The target is a DUF484 domain-containing protein.

Target sequence: MTMSDNTAQSDTDMIREFLISNPDFVREDAELFSLIVETDRDDGAIDLGAAARDKLRHEIRQLKSLNESIVETARANLATQSQIHMAVLALLEAESLAGLDKKMSNRLTGALGVDVCRVLIEGHAPVQAAESILGAASGFVGDVLGDHVELLGPVDPANAHALYGQQGARVSSQAIVRLDFNGQDGLMALAARDAHLFQSGQGTELLNFLARAVERMVVQWLHQT

Starting minibinder sequence: MSLQEQMASVLHTRDMAQKKLAEVQAAPPTPQNQNDIEILKQQLKIIEKERAEVAAAIAAEQS

Structure prediction before any mutation:
């Protein structure tokens, strides 16, 4: 065995280690990949180039499917963002807390595709005509959320009436976000008949934007009743 | 949610509000406690109205 043969084996090992460490090197080099695929067509019994092309076509289909899924997800996110923006613009038309209550009951639910929206404020005095912006006794937010700042998932039948009144009988999924009105505790609760509209593990960035907008709008009128 | 489940939910809400009201009434009077009493009493009025409506609906289905 010559030193040349040991060097050639060492070079082969080095190339192998490089390719293992850079698994996409061949796939990302169109000339090299094309050369490897074409040289496998030497006999008629088995076409290894056809098998390699079939594998590559499969990977291309998987990448296309993933790309289509990413594009579809991005389009759905833009649609949801538009719904939240239009909802906030509708709420900004309100000129009083009573006006905001009406906008939440009539416009916000429709804009978001939910069946009921409630804002519950600890220590807020009862208002006879209010449907969405309501008072709660001290400790209510802690009873619903514990230490959490948000909760998404199934409506709890035990708390359904406390959160949603009579609509609690008709809703299956909910999103609840803690609110703070200059130290006054509260929550925003959204609920829908669709059991899958709100699920744990969903991104909440747009929900939190809506909650912060509602929080700021409520604060400006909270002590005017 | 069935009418029976609606009734159970309403009764649970009533029981929790009554318990909270008793606790606040037994505590030393503060402006916060007096405000909570007012809120809880008004909630119990609404809950009783809703309880009666569900009870009437149950009775109507059984007749």
């Amino acid at each position: 065995m010559t030193m040349s043969d040991n060097t050639a084996q060492s070079d082969t090992d080095m190339i192998r280690e490089f390719l293992i460490s850079n698994p996409d090197f061949v796939r990302e080099d169109a000339e090299l990949f094309s050369l490897i695929v074409e040289t496998d067509r030497d006999d008629g019994a088995i076409d290894l180039g056809a098998a390699a092309r079939d594998k590559l076509r499969h990977e291309i289909r998987q990448l296309k499917s993933l790309n289509e899924s990413i594009v579809e997800t991005a389009r759905a996110n833009l649609a949801t963002q538009s719904q939240i923006h239009m909802a906030v613009l509708a709420l900004l038309e309100a000129e009083s807390l009573a006006g905001l209550d009406k906008k939440m009951s009539n416009r916000l639910t429709g804009a978001l595709g939910v069946d009921v929206c409630r804002v519950l404020i600890e220590g807020h005095a009862p208002v006879q005509a209010a449907e969405s912006i309501l008072g709660a006794a001290s400790g209510f937010v802690g009873d619903v959320l514990g230490d959490h700042v948000e909760l998404l998932g199934p409506v709890d039948p035990a708390n359904a009436h406390a959160l949603y009144g009579q609509q609690g009988a008709r809703v299956s999924s909910q999103a609840i976000v803690r609110l703070d009105f200059n130290g006054q505790d509260g929550l925003m609760a959204l609920a829908a008949r669709d059991a899958h509209l709100f699920q744990s593990g969903q991104g909440t960035e747009l929900l939190n934007f809506l909650a912060r907008a509602v929080e700021r709008m409520v604060v400006q009128w909270l002590h005017q009743t | 949610m069935s009418l029976q489940e609606q009734m159970a939910s309403v009764l649970h809400t009533r029981d929790m509000a009554q318990k909270k009201l008793a606790e606040v009434q037994a505590a030393p009077p503060t402006p916060q406690n007096q405000n909570d009493i007012e809120i809880l009493k008004q909630q119990l009025k609404i809950i009783e109205k809703e309880r009666a409506e569900v009870a009437a609906a149950i009775a109507a289905e059984q007749s």

All structures and binding effects described here are computational predictions, not experimental measurements.

## Variant 1: Q43Y

The starting design is the first reference. Its Gln43, in helix 2, hydrogen-bonds to the backbone of target Gly135. Q43Y is predicted to impair binding severely and is dropped. The variant cannot be placed reliably on the target, perhaps because a rigid ring does not fit where the slender amide sits.

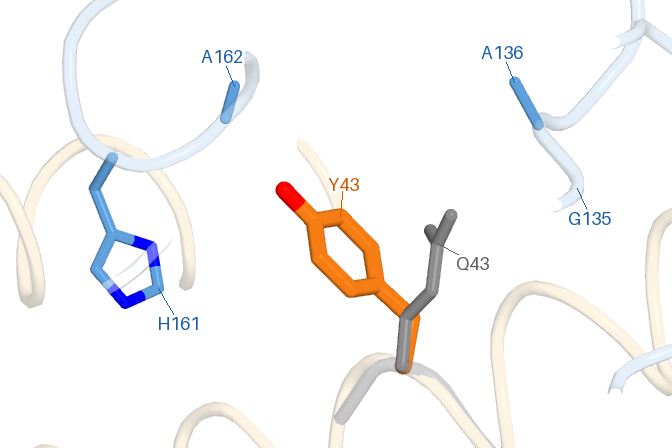
Q43Y overlaid on the reference pose near target Gly135 and Ala136, with the old side chain gray, the new one orange and target residues blue. In every panel, a dashed line is a polar contact in that particular model; the description keeps to bonds found in a majority of the models.

## Variant 2: T13Y

Thr13, in binder helix 1, rests against target His161 and Ala162. Tyrosine here is predicted to impair binding, so threonine stays. Tyr13 touches the same residues, which leaves the loss unexplained, although the ring may be too bulky.

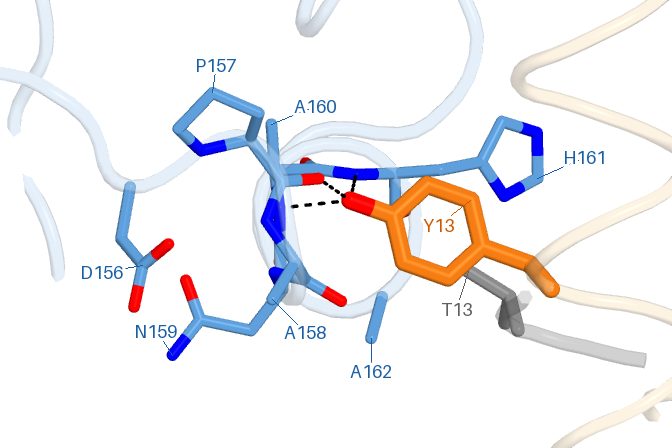
T13Y beside target His161 and Ala162.

## Variant 3: I39L

Binder Ile39, in helix 2, contacts target Gly123 and Ala136. I39L leaves predicted binding essentially unchanged and is not kept. Leucine retains Ala136 and trades Gly123 for target Pro126 and Gly135, suggesting that this patch accepts either aliphatic shape.

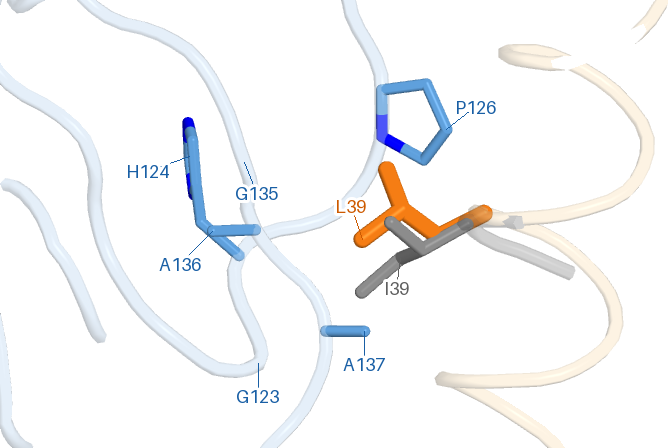
I39L among target Gly123, Pro126, Gly135 and Ala136.

## Variant 4: S9M

In binder helix 1, Ser9 hydrogen-bonds to the backbone of target Pro157. S9M is predicted to improve binding, and this variant becomes the reference.

Met9 gives up that bond and lies against target Ala160, His161, Gly168 and Ala169. Binder His12 gains a hydrogen bond to the backbone of target Ala158, while binder Val10 loses contact with His161. The flexible, nonpolar side chain probably covers enough surface to outweigh the serine's bond.

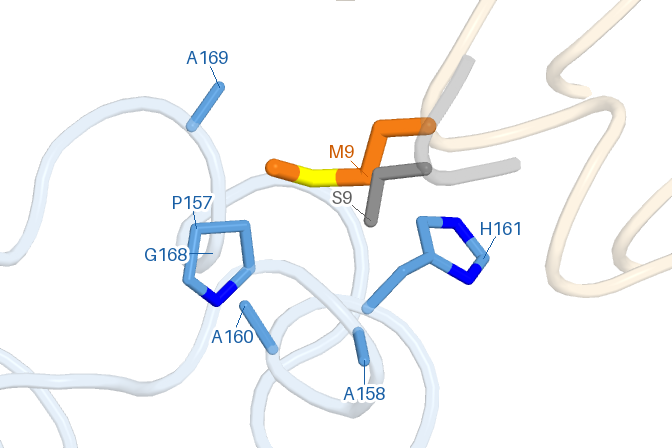
S9M with target Pro157, Ala160, His161, Gly168 and Ala169.

## Variant 5: N35Y

Asn35 of binder helix 2 forms a hydrogen bond with the backbone of target Gly123. The substitution is predicted to impair binding greatly, and the reference stands. Tyr35 touches Gly123 without the bond, and a hydrogen bond from binder Thr13 to target His161 also disappears. A large ring so near the target backbone may push the binder out of position.

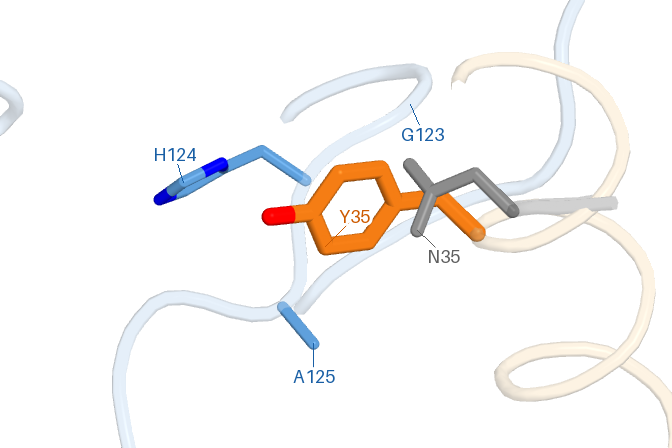
N35Y next to target Gly123, His124 and Ala125.

## Variant 6: M9Y

Binder Met9 spans target Ala160, His161, Gly168 and Ala169. Replacing it with tyrosine is predicted to impair binding sharply, so methionine remains.

Tyr9 keeps all but Ala160 and hydrogen-bonds to the His161 backbone, and binder Ile47 and Glu50 gain packing against His161. However, binder Gln6 loses target Ala169, and binder His12 loses both its packing and its bond with target Ala158. The ring seems to fit only at its neighbours' expense.

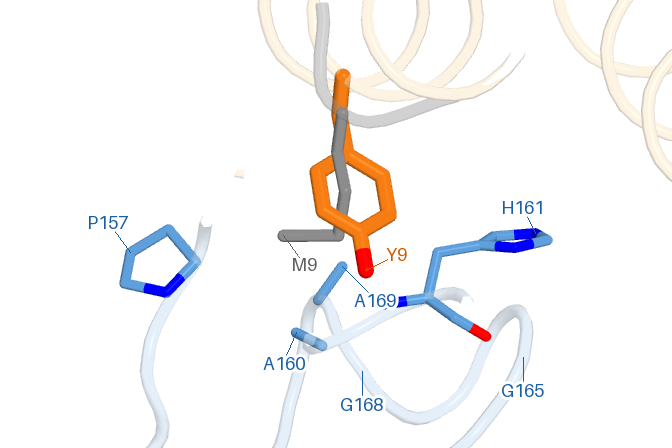
M9Y near target Ala160, His161, Gly168 and Ala169.

## Variant 7: Q42S

Gln42, in helix 2, has no consistent target contact in the current reference. Shortening it to serine is predicted to improve binding, making S9M/Q42S the reference.

Ser42 sits against target Pro126, binder Lys20 reaches target Ala137, and binder Ile39 reaches target His124. The smaller residue may let the helix settle closer. Binder Asn35 loses its bond to target Gly123, which suggests that bulk mattered more than that bond in N35Y.

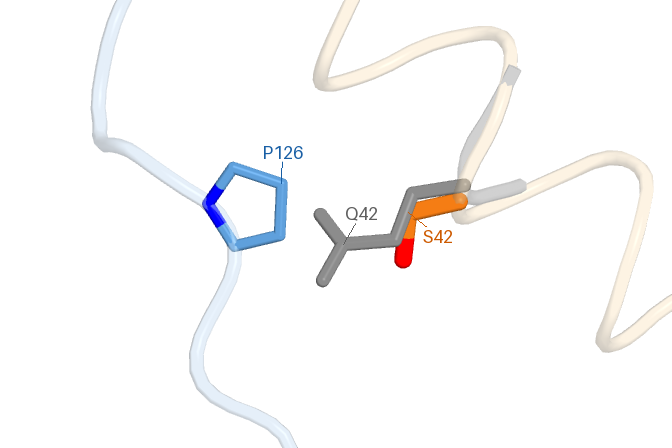
Q42S beside target Pro126.

## Variant 8: Q32I

Binder Gln32, early in helix 2, hydrogen-bonds to target Ser138. With Q32I, predicted binding is much the same, and glutamine is retained. Isoleucine only grazes Ser138, so the bond probably contributes little, as is common when water can take its place.

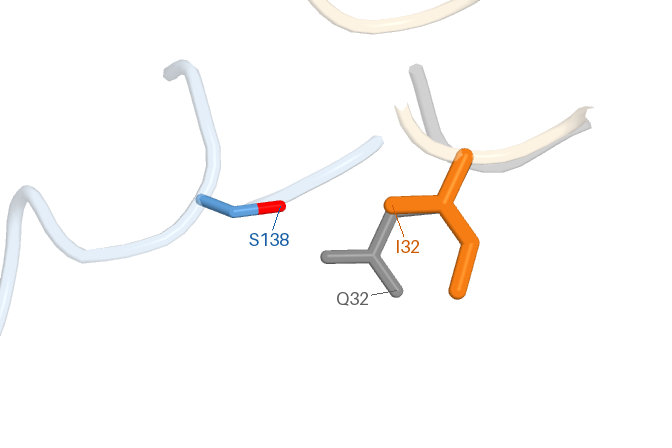
Q32I near target Ser138.

## Variant 9: E38L

Glu38 of binder helix 2 leans on target Pro126. E38L has no clear effect on predicted binding and is set aside. Leucine makes only marginal contact with the proline, so its added hydrophobicity apparently goes unused.

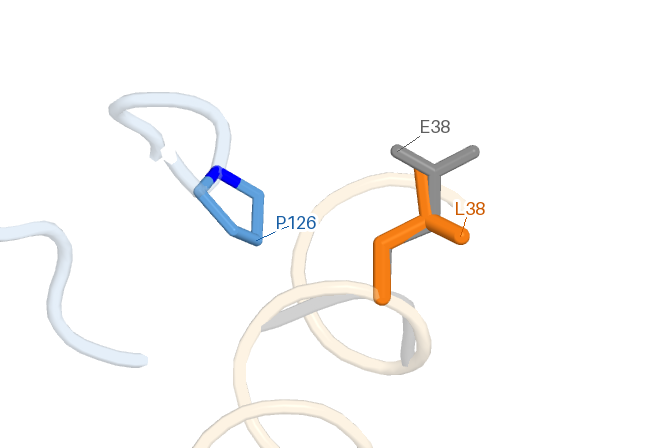
E38L alongside target Pro126.

## Variant 10: I39Q

Binder Ile39 now touches target Gly123, His124, Pro126 and Ala136. Glutamine is predicted to impair binding severely and is not adopted. No dependable bound arrangement emerges. A likely cause is the cost of burying a polar amide against a largely nonpolar patch.

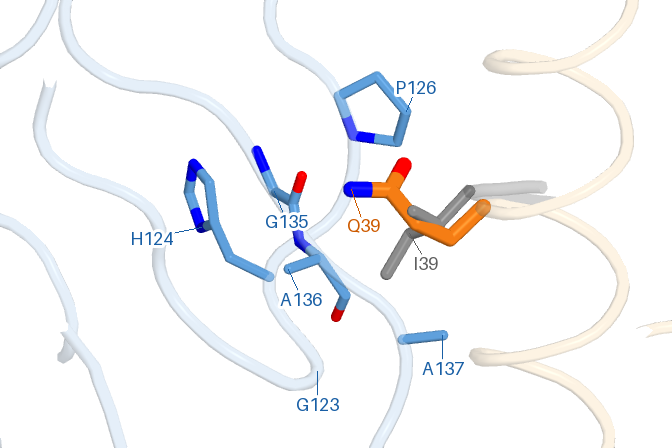
I39Q with target Gly123, His124, Pro126 and Ala136.

## Variant 11: I39N

I39N puts a shorter amide in place of the same isoleucine, facing the same target patch. It too is predicted to impair binding greatly, and Ile39 stays. The modelled complex is again too uncertain to assign contacts. Since asparagine resembles the tolerated leucine in shape, polarity is the more plausible problem.

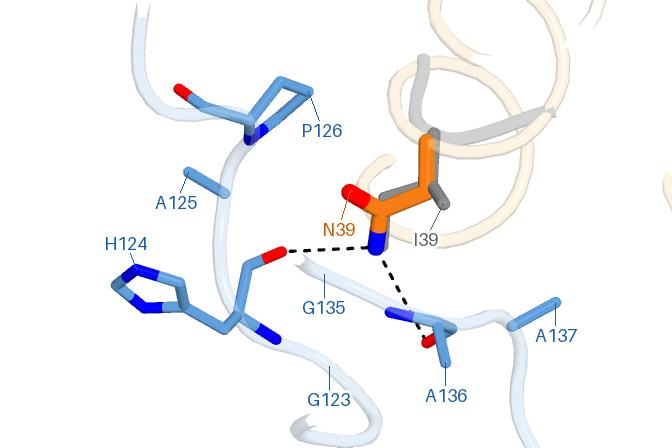
I39N amid target Gly123, His124, Pro126 and Ala136.

## Variant 12: S42L

Binder Ser42 contacts target Pro126. Enlarging it to leucine is predicted to impair binding, so the reference holds. Leu42 touches Pro126 and also target Gln128, but binder Ile39 loses target His124 and Pro126. As with glutamine, a larger residue here may keep Ile39 from seating fully.

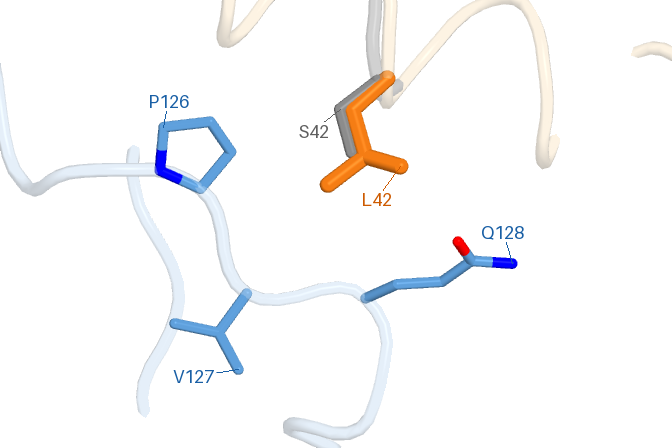
S42L by target Pro126, Val127 and Gln128.

## Variant 13: M9Y with Ser42

M9Y now enters the reference carrying Q42S, where binder Met9 still covers target Ala160, His161, Gly168 and Ala169. Once more it is predicted to impair binding strongly and is discarded.

Tyr9 hydrogen-bonds to the backbones of target His161, Gly165 and Ala169. Meanwhile, binder Gln6 loses Ala169, binder His12 loses its bond to target Ala158, and binder Ile39 loses target His124. The added bonds apparently cannot pay for the disturbed fit.

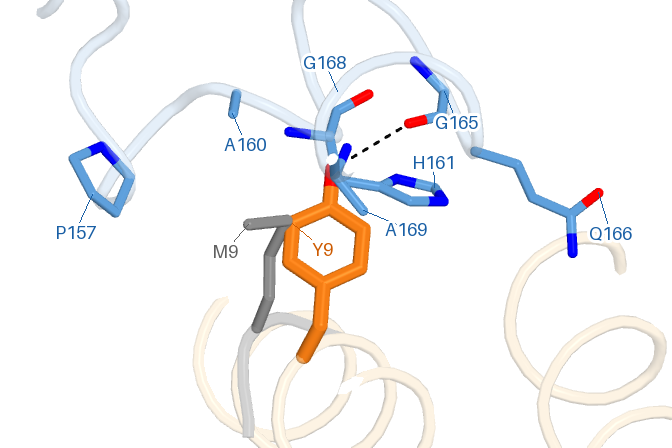
M9Y with target His161, Gly165, Gly168 and Ala169.

## Variant 14: A52K

Ala52, in binder helix 2, makes no lasting contact with the target. Predicted binding is about level after A52K, and alanine remains. Lysine also finds no partner, which probably explains why the extra length and charge matter so little.

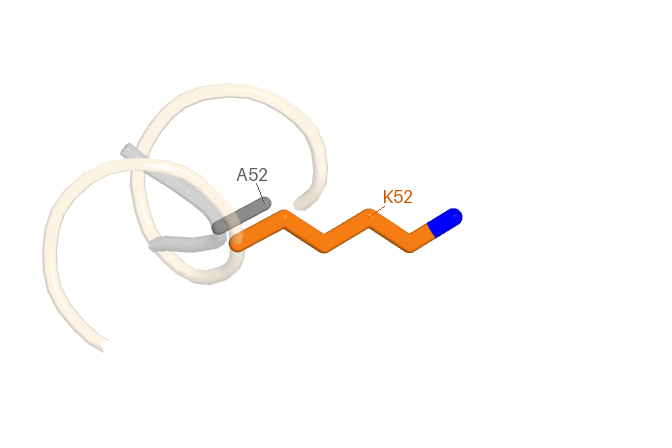
A52K, with no target residue near enough to show.

## Variant 15: T13S

Binder Thr13 lies against target His161 and Ala162. T13S is predicted to be roughly neutral and is not carried forward. Serine hydrogen-bonds to His161 and still touches it, but loses Ala162. Binder Met9 loses target Ala160, and binder Glu53 loses its bond to target Gln166. Gains and losses may cancel, and the contrast with T13Y suggests that this position prefers small residues.

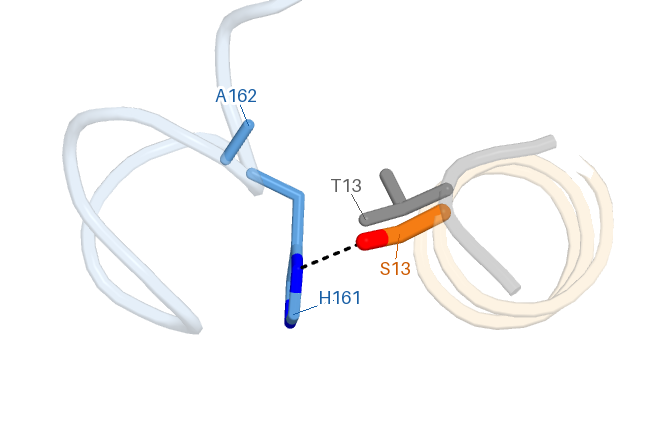
T13S next to target His161 and Ala162.

## Variant 16: E50D

Glu50, in binder helix 2, hydrogen-bonds to target His161 and touches target Gln166. The substitution is predicted to improve binding, and the reference becomes S9M/Q42S/E50D.

Asp50 makes the same interactions, while binder Met9 loses target Ala160, so the contacts do not explain the gain. Possibly the shorter side chain gives up less freedom in forming the same bond.

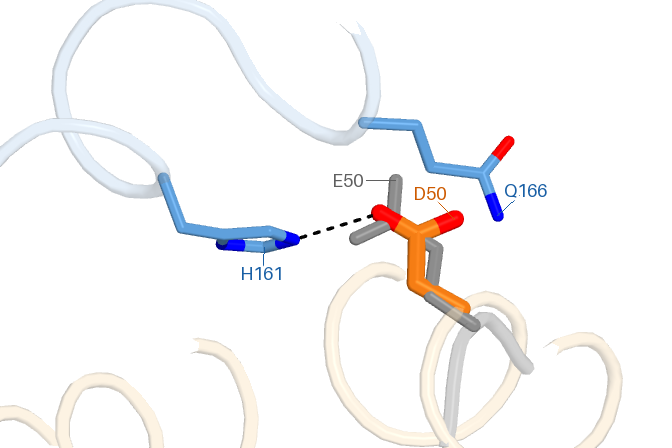
E50D with target His161 and Gln166.

## Variant 17: E53S

Binder Glu53, further along helix 2, hydrogen-bonds to target Gln166. E53S makes little difference to predicted binding, so glutamate stays. Serine scarcely reaches Gln166, and binder Asp50 gains packing against target His161. The lost bond may be minor, or offset by that packing.

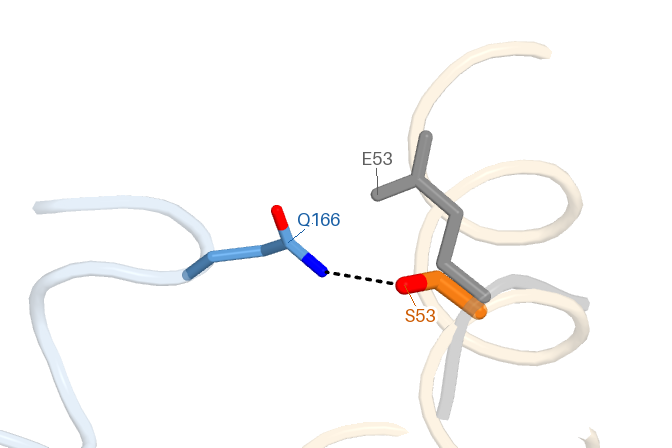
E53S near target Gln166.

## Variant 18: P29D

Pro29 sits in the loop between the binder's helices, without persistent target contact. Binding is predicted to stay about the same with P29D, which is not retained. Aspartate does not engage the target either, and binder Lys20 loses its contact with target Ala137 at little apparent cost.

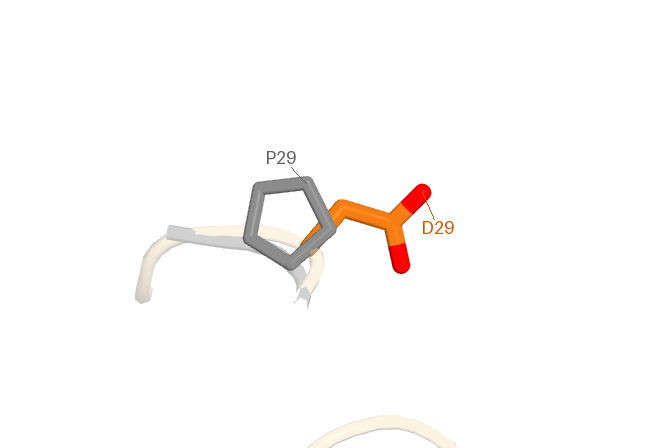
P29D, with no target residue within drawing range.

## The best design and what the target favors

The best design overall is S9M/Q42S/E50D, whose substitutions together are predicted to improve binding greatly over the start. Its interface is modelled with confidence.

Final sequence: MSLQEQMAMVLHTRDMAQKKLAEVQAAPPTPQNQNDIEILKSQLKIIEKDRAEVAAAIAAEQS

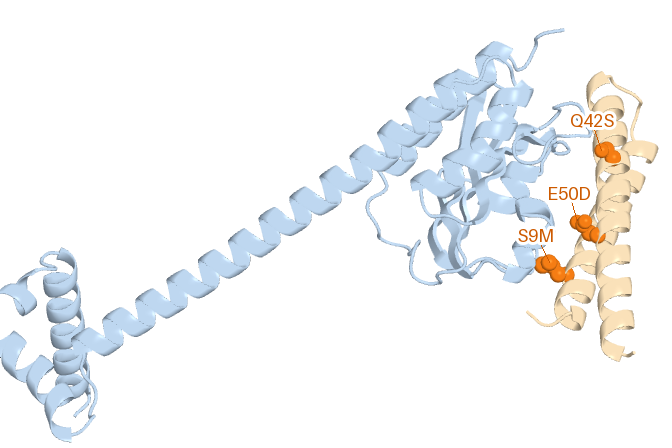
The final complex, with the target pale blue, the binder pale orange and the S9M/Q42S/E50D side chains as orange spheres.

The predictions favor a nonpolar anchor on each binder helix. At position 9, flexible methionine suits the surface formed by target His161, Gly168 and Ala169 better than serine and far better than tyrosine. At position 39, isoleucine or leucine suits the patch around target Pro126 and Ala136, whereas polar amides are strongly disfavored.

Beside these anchors, the models prefer small side chains: threonine or serine at 13, against target His161, and serine at 42, against target Pro126. At 50, aspartate is favored over glutamate as the hydrogen-bonding partner of target His161. Binder Gln43, which bonds to the backbone of target Gly135, and binder Asn35 are best kept, although each is compared only with tyrosine. Binder His12, Lys20 and Asp36 supply further modelled hydrogen bonds, to target Ala158 or Ser138, but their importance is untested.

The substitutions tried at 29, 32, 38, 52 and 53 hardly move predicted binding. What the predictions chiefly warn against is polarity at 39 and bulk where the binder lies close to the target: tyrosine at 9, 13, 35 or 43, and leucine at 42, even when the larger residue makes new contacts of its own.